Side-chain changes in an antibody Fv against a DUF370 protein

The target was a DUF370 domain-containing protein from Thermotogales: MSEAVARINENVYIVRDRVIAVIPITSTVSRRIRASSQLGGKMVNLSYGKECKSIVFMDSGHSLLLAEPALEVRKKIWG

The starting Fv, numbered sequentially along each chain, was: VH: QVQLVQSGAEVKKPGASVKVSCKASGYKFRVFIMHWVRQAPGQGLEWMGYIYPLRDVTKYNEKFRGKATMTSDTSASTAYMELSSLRSDDTAVYYCARSLIVLFAMDYWGQGTTVTVSS VL: DIVMTQSPSTLSASVGDRVTITCKASQDIDEDLAWYQQKPGKAPKLLISDASRLQSGVPSRFSGSGSGTEFTLTISSLQPDDFATYFCQQDYDLPLTFGQGTKLEIK

Predicted starting complex, target first:
């Protein structure tokens, strides 16, 4: 694993320096994701059929939905 | 470090306009919402609207439609709010504050800009 | 517009006290509520989002709870730094709206 890339799971690798925020999916976040007009097709579901537990915001404007809890993802990205 | 630095205090006469700036640093300006919130002397907080710089989309509280104009300059990482046709009841501290696009809890705030409208 | 009503308007307490501030929404807002602290002459500071999620760097003596229409902010043991005004804010629908504030004063 390079220092520039975090392995979240066997299918998901994230460039550390491009992450702007990692938050848990709450009822508030779920409501706003479903209303997603401002996401403009920049939402990527990377849960591979599992329940989404976190969302990662990228500096490109993309939002990545992940099956891992936010705390775990933050640890893998920022140690 | 995330910082929002606003322009300095303004004293204006009724009928004038004022443009408040909010310069962001320490984060990717274009992918966060910038809100504007006012606080009249001795009063609570009142949401005025937001701009999303990535899409150049604005949303206004209807109370301030026609009074406030919100813009941004992504190359300068700066948001602006212009107030037109100032009246004495526009006297307040005006804050900029950022949030994510899916969660409008405002995690960083500017220091505030006092606008005083008096004859 | 969703009306947010705080109680009490003013609360007098001593260092070491446990205090609770209440915020009521005029409609069901799920857990879509934030709490802010504001000291005189300063910008508000975010304490809690999603009714109960403590922001990074906020002391653990602060906690939030509630859902639907009734929410509480609790400070388990007041410190001198906690005397301030507290605002709730709903994050359910536009326009965003704040409670009128609760001033926490030293007794």
């Amino acid at each position: 694993m390079s220092e520039a890339v975090a392995r979240i799971n066997e299918n998901v690798y994230i460039v550390r320096d491009r992450v702007i925020a990692v938050i848990p999916i709450t009822s508030t976040v779920s409501r706003r994701i479903r209303a997603s007009s401002q996401l403009g097709g920049k939402m990527v579901n990377l849960s591979y059929g599992k329940e989404c537990k976190s969302i990662v915001f990228m500096d490109s404007g993309h939002s990545l939905l992940l099956a891992e809890p936010a705390l775990e993802v933050r640890k893998k990205i920022w140690g | 470090q995330v910082q929002l630095v606003q322009s300095g205090a303004e004293v204006k006469k009724p009928g004038a306009s004022v443009k408040v700036s909010c310069k962001a640093s320490g984060y990717k300006f274009r992918v966060f919402i910038m809100h504007w919130v006012r606080q009249a002397p001795g009063q609570g907080l009142e949401w005025m609207g937001y701009i999303y710089p990535l899409r150049d989309v604005t949303k206004y509280n209807e109370k301030f439609r026609g009074k406030a104009t919100m813009t941004s300059d992504t190359s300068a990482s700066t948001a602006y709010m212009e107030l037109s046709s100032l009246r004495s009841d526009d006297t307040a501290v005006y804050y900029c504050a950022r949030s994510l696009i899916v969660l409008f809890a405002m995690d960083y705030w500017g220091q505030g800009t006092t606008v005083t409208v008096s004859s | 517009d969703i009306v947010m009503t705080q109680s009490p308007s003013t609360l007098s307490a001593s260092v070491g006290d446990r205090v609770t501030i209440t915020c009521k929404a005029s409609q069901d807002i799920d857990e879509d509520l934030a709490w802010y602290q504001q000291k005189p002459g300063k910008a508000p500071k975010l304490l809690i989002s999603d009714a109960s999620r403590l922001q990074s760097g906020v002391p653990s003596r602060f906690s939030g709870s509630g859902s639907g229409t009734e929410f509480t902010l609790t400070i388990s043991s007041l410190q001198p730094d906690d005397f301030a005004t507290y605002f709730c804010q709903q994050d359910y629908d536009l326009p965003l709206t704040f409670g009128q504030g609760t001033k926490l004063e030293i007794k």

All structures and outcomes described here were predicted by computation at the binding interface, and none was measured.

The first design changed R to Q at heavy-chain position 55 and Y to H at light-chain position 92. The arginine had hydrogen-bonded to the backbone of target G40, and the tyrosine had rested on target R31. In this variant, predicted recognition of the target was poorer. No reliable pose emerged to explain why, and the starting Fv remained the parent sequence.

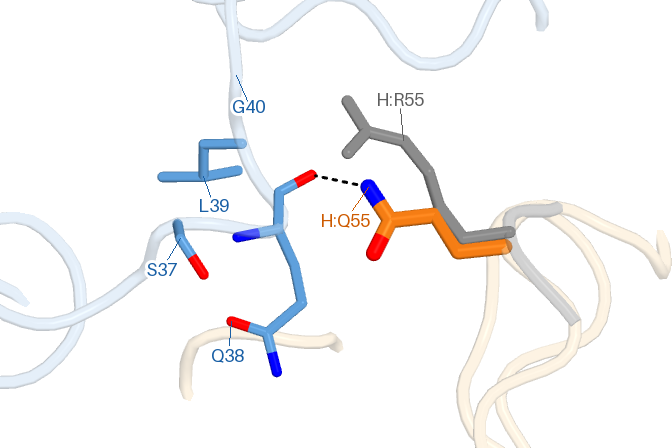
Heavy-chain R to Q at position 55 near target Q38 and G40, with the old side chain gray, the new one orange and target residues blue. Only one of the repeated predictions is pictured each time, with dashes for its possible hydrogen bonds; only those that persist from model to model count as bonds in the text.

The second design changed L to S at heavy-chain position 103, which had lain against target T28. The predicted binding outlook was negative. The complex could not be placed with confidence, but a small polar serine may have supplied too little nonpolar surface.

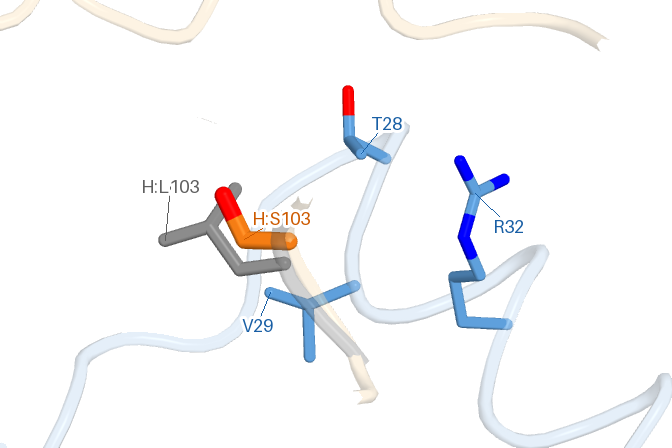
Heavy-chain L to S at position 103, with target T28, V29 and R32.

Next came V to L at heavy-chain position 102, where valine had touched target V29, R32 and F57. This variant was predicted to bind more strongly and became the parent sequence. Leucine kept the R32 and F57 contacts and added a backbone hydrogen bond to R32. Heavy-chain L100 reached target A21 and heavy-chain L103 moved from target T28 to I23, although light-chain hydrogen bonds to target T26 and S27 were lost. The longer side chain probably seated the loop better on this hydrophobic patch.

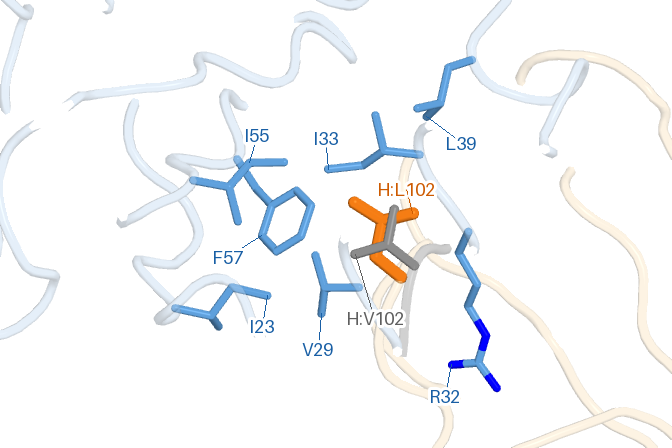
Heavy-chain V to L at position 102, with target V29, R32, I33 and F57.

Two heavy-chain changes followed: V to W at position 31, which had touched target G61, and L to M at 102, which had met target R32 and F57. The pair was flagged as probably far looser than the parent sequence in the prediction. No dependable pose was found, so crowding by tryptophan could not be distinguished from a poorer fit by flexible methionine.

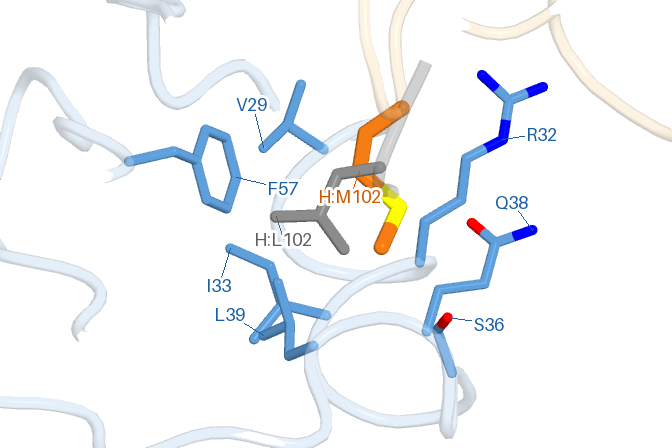
Heavy-chain L to M at position 102, with target V29, R32 and F57.

The fifth design combined heavy-chain V to Y at position 31, F to L at 32 and I to Y at 101 with light-chain D to E at 91. The old residues had contacted target G61, I20, F57 and R32, respectively, the aspartate through a salt bridge. The variant was expected to bind far less tightly than the parent sequence. Its placement was uncertain, though the tyrosines may have been too bulky.

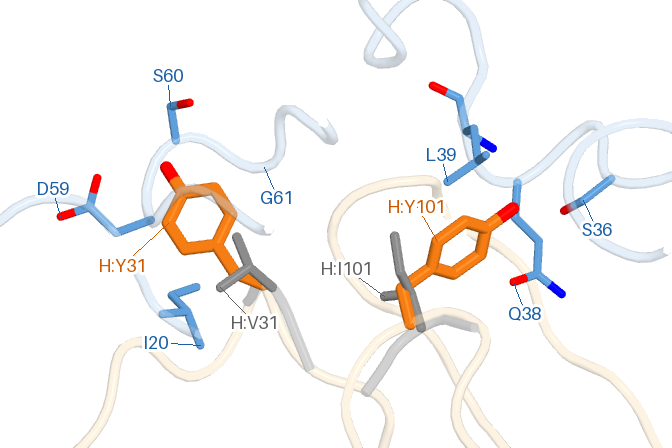
Heavy-chain V to Y at position 31 and I to Y at 101, laid onto the earlier pose near target I20, L39 and G61.

Another design changed Y to N at heavy-chain position 50, which had no stable target contact, and D to Y at light-chain position 93, which had grazed target R31 and R32. Predicted recognition was intact, at about the same level. The asparagine hydrogen-bonded to target Q38, while the tyrosine only brushed R32. The new bond may merely have replaced bonds to water. Neither change was kept.

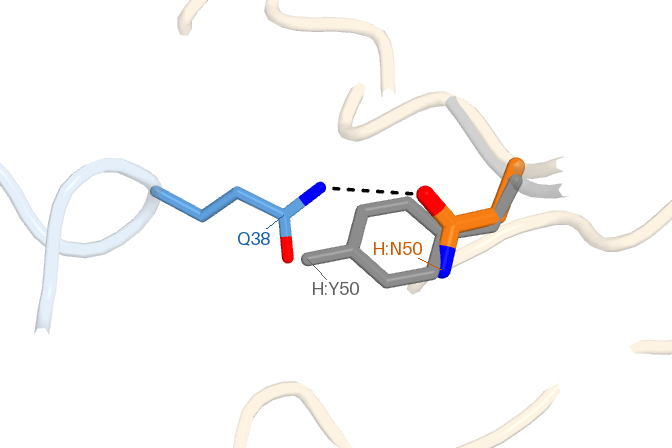
Heavy-chain Y to N at position 50, with target Q38.

The seventh design changed K to R at heavy-chain position 28 and D to E at light-chain position 30. The lysine had lain against target D59, near the like charge of target R18, and the aspartate had hydrogen-bonded to target S27. The computed binding outlook was positive, and both changes entered the parent sequence. Arginine kept the same neighbors, whereas glutamate bonded to both target S27 and T28. Its longer reach was a plausible cause, although it was not tested alone.

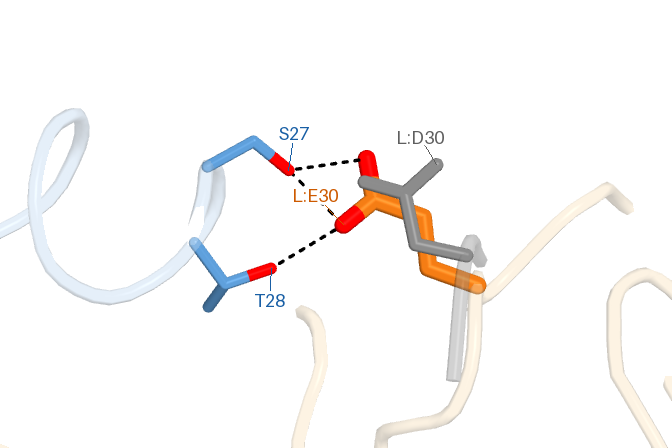
Light-chain D to E at position 30, with target S27 and T28.

The heavy chain then received R to Y at position 28, Y to L at 52, L to W at 54 and I to V at 101. These positions had touched target D59, L39, G61 (faintly) and F57, respectively. The variant was predicted to bind much less strongly. The new tyrosine met target I20 and the tryptophan met target K42 and G61, but heavy-chain L52 and V101 held no lasting contact. The gains apparently could not offset weaker packing around target F57 and A21.

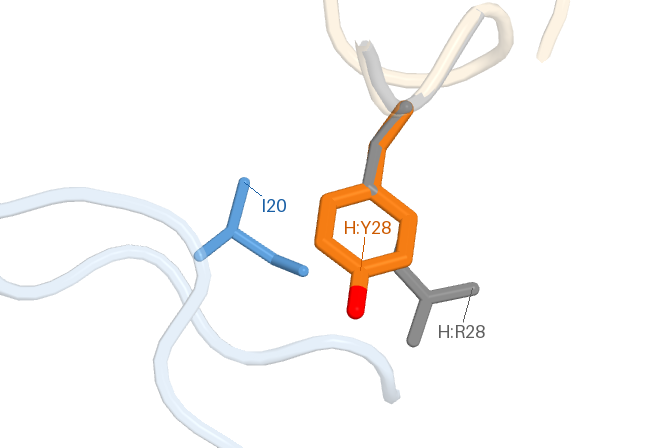
Heavy-chain R to Y at position 28 beside target I20, with the old binder laid onto the new pose.

The ninth design paired I to A at heavy-chain position 33 with Y to H at light-chain position 92. The isoleucine had skimmed target L39, and the tyrosine had made backbone hydrogen bonds with target R31 and R32. The prediction marked it as probably indistinguishable from the parent sequence, which was retained. Histidine kept the R31 bond and gained one to target T28, while alanine made no steady contact. Neither large side chain seemed essential.

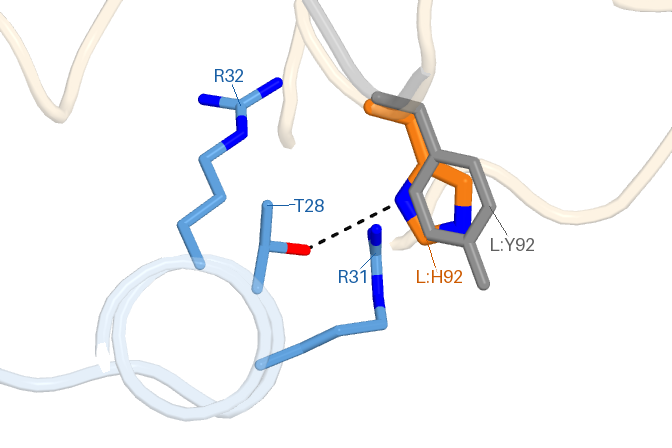
Light-chain Y to H at position 92, with target T28, R31 and R32.

The next design made heavy-chain changes R to N at position 55, L to E at 100 and I to W at 101, plus light-chain R to D at 53. Heavy-chain R55 had hovered around target Q38, both aliphatic residues had pressed against target F57, and light-chain R53 had sat near the like charge of target R74. Binding was expected to be far weaker. Tryptophan reached target L39, I55 and F57, but glutamate only grazed target I23, and heavy-chain L102 lost F57. A charge on the hydrophobic patch was a likely liability.

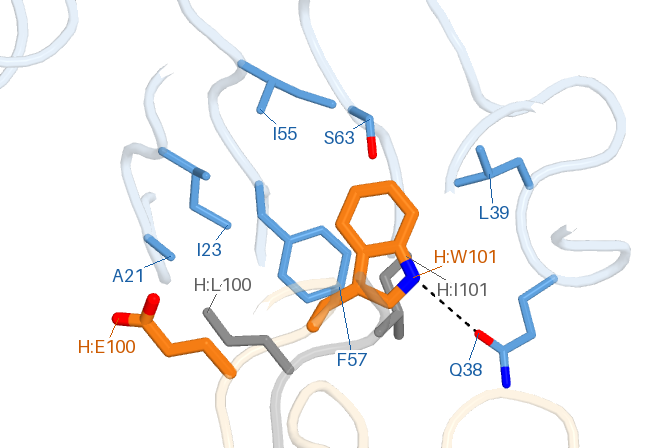
Heavy-chain I to W at position 101 and L to E at 100, with target I23, L39, I55 and F57.

The eleventh design changed heavy-chain Y to D at position 50, Y to M at 52, K to L at 59 and L to F at 102. Both tyrosines had contacted target L39, the lysine had brushed target Q38, and the leucine had nestled among target R32, I33 and F57. Predicted recognition was much poorer. No trustworthy pose resulted, although a rigid ring at 102 may have overfilled the site.

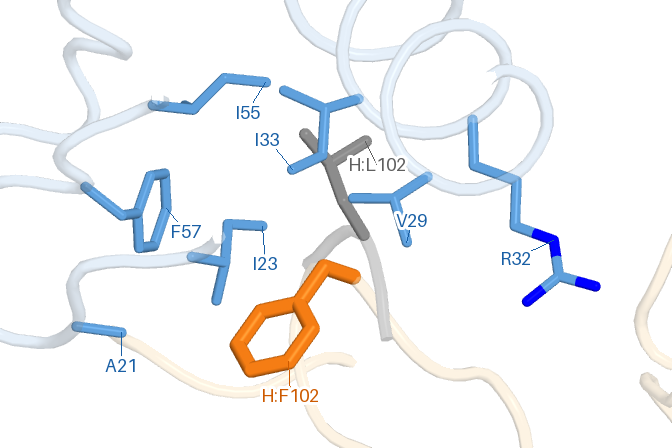
Heavy-chain L to F at position 102, with target V29, R32, I33 and F57.

Heavy-chain L to W at position 103 was then joined by light-chain D to T at 32, R to Y at 53 and D to W at 91. The leucine had covered target I23 and V29, while the light-chain residues had, in order, bonded to target T28, approached R74 and formed a salt bridge with R32. The predicted outlook was strongly negative. The salt bridge vanished, threonine touched T28 without a hydrogen bond, and heavy-chain W103 retained only I23. The lost polar pairing probably contributed.

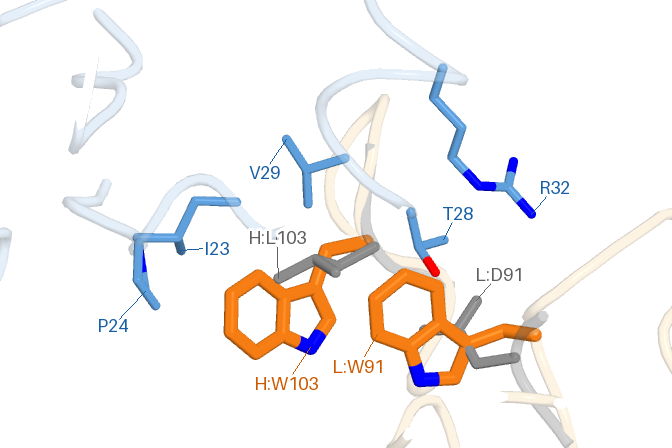
Heavy-chain L to W at position 103 and light-chain D to W at 91, with target I23, V29 and R32.

The thirteenth design changed only R to E at heavy-chain position 55, which had lightly touched target S37, Q38, G41 and K42. It was predicted to bind about as strongly and was not adopted. Glutamate stayed similarly peripheral, suggesting that the sign of this charge mattered little.

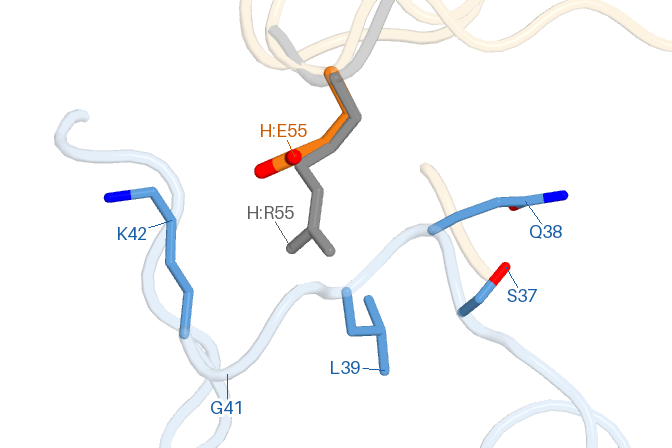
Heavy-chain R to E at position 55, with target Q38, L39 and K42.

Light-chain D to S at position 32 replaced a residue that had leaned on and hydrogen-bonded to target T28. The computed result was probably indistinguishable from the parent sequence, which stood. Serine preserved both interactions and also bonded to target R31, while light-chain E30 lost its T28 bond. A small hydroxyl side chain apparently sufficed.

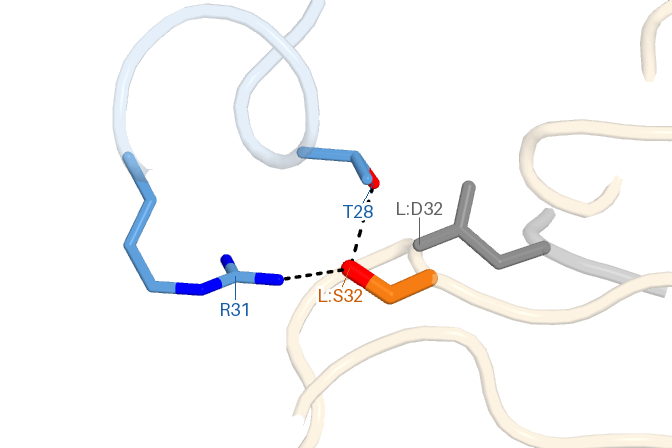
Light-chain D to S at position 32, with target T28 and R31.

Heavy-chain F to M at position 32 replaced a ring that had rested on target I20. This variant was expected to bind less tightly than the parent sequence. Methionine still touched I20, but heavy-chain V31 no longer did. The rigid ring may have supported the surrounding loop better.

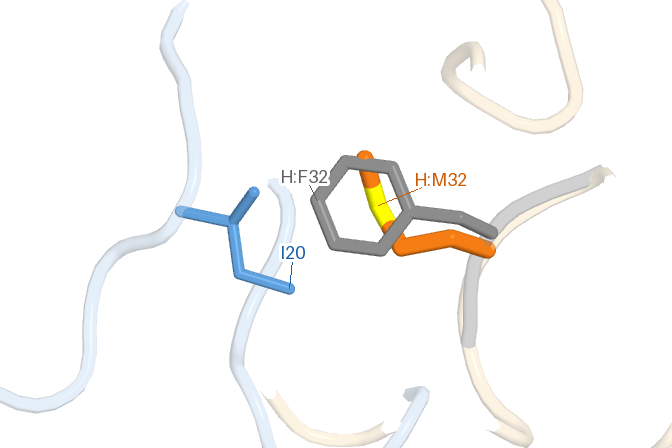
Heavy-chain F to M at position 32, with target I20.

The sixteenth design changed V to I at heavy-chain position 31, which had contacted target I20 and G61, and D to H at light-chain position 91, the partner of target R32. Predicted recognition was far poorer. Isoleucine kept the valine's contacts, whereas histidine kept a backbone hydrogen bond but lost the salt bridge. The missing negative charge was therefore the likelier cause.

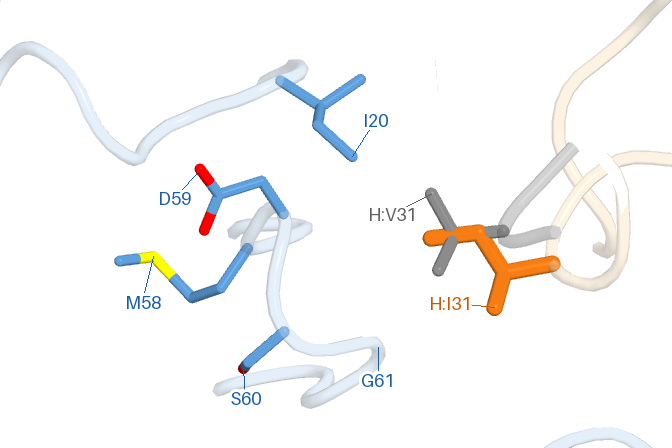
Heavy-chain V to I at position 31, with target I20, D59 and G61.

Another design combined heavy-chain I to L at position 33 and R to E at 55 with light-chain L to V at 33 and Y to H at 92. The heavy-chain residues had skirted target L39 and Q38, the light-chain leucine had made no stable contact, and the tyrosine had formed backbone bonds with target R31 and R32. The predicted outlook was positive, and all four changes were kept. Glutamate settled against Q38, histidine preserved the backbone bonds, and target L39 exchanged heavy-chain Y52 for I101. Neither position 33 held the target, so subtle loop repositioning may have helped, but no single change could be credited.

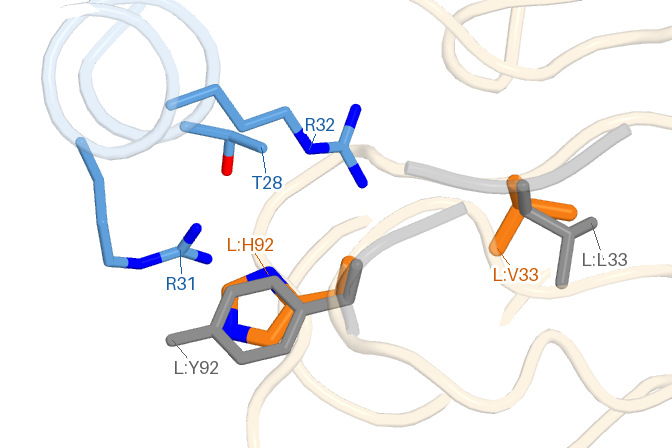
Light-chain Y to H at position 92 and L to V at 33, with target T28, R31 and R32.

That design was the best overall, predicted to bind far better than the starting Fv, with an interface modelled at moderate confidence: VH: QVQLVQSGAEVKKPGASVKVSCKASGYRFRVFLMHWVRQAPGQGLEWMGYIYPLEDVTKYNEKFRGKATMTSDTSASTAYMELSSLRSDDTAVYYCARSLILLFAMDYWGQGTTVTVSS VL: DIVMTQSPSTLSASVGDRVTITCKASQDIEEDVAWYQQKPGKAPKLLISDASRLQSGVPSRFSGSGSGTEFTLTISSLQPDDFATYFCQQDHDLPLTFGQGTKLEIK

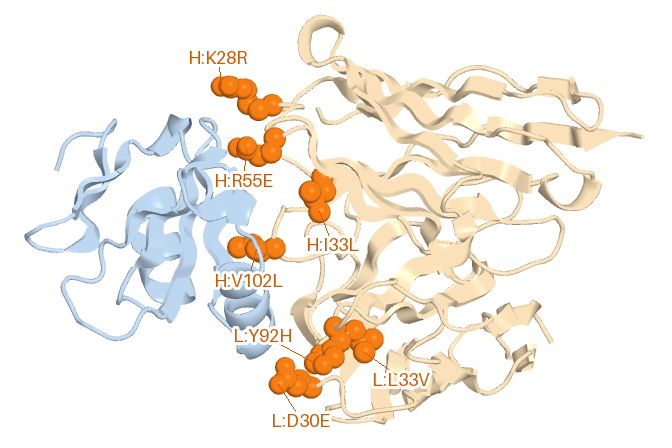
The whole final complex, with the target pale blue, the binder pale orange and side chains that differ from the start as orange spheres.

The predictions favored aliphatic side chains at heavy-chain positions 100 to 103, covering target A21, I23, V29, I33, L39 and F57. Leucine did better than valine at 102 and serine at 103, and phenylalanine did better than methionine at heavy-chain 32, against target I20. On the polar side, they favored light-chain D91 paired with target R32, light-chain E30 reaching target S27 and T28, and aspartate or serine at light-chain 32 bonding to T28. Heavy-chain 33 and light-chain 92 were more tolerant, and heavy-chain 55 accepted either charge.

The predictions disfavored polar or aromatic replacements in the aliphatic loop, larger residues at heavy-chain 31, and every replacement tried for light-chain D91. Most of those changes came in combination, so their individual costs remained inferences.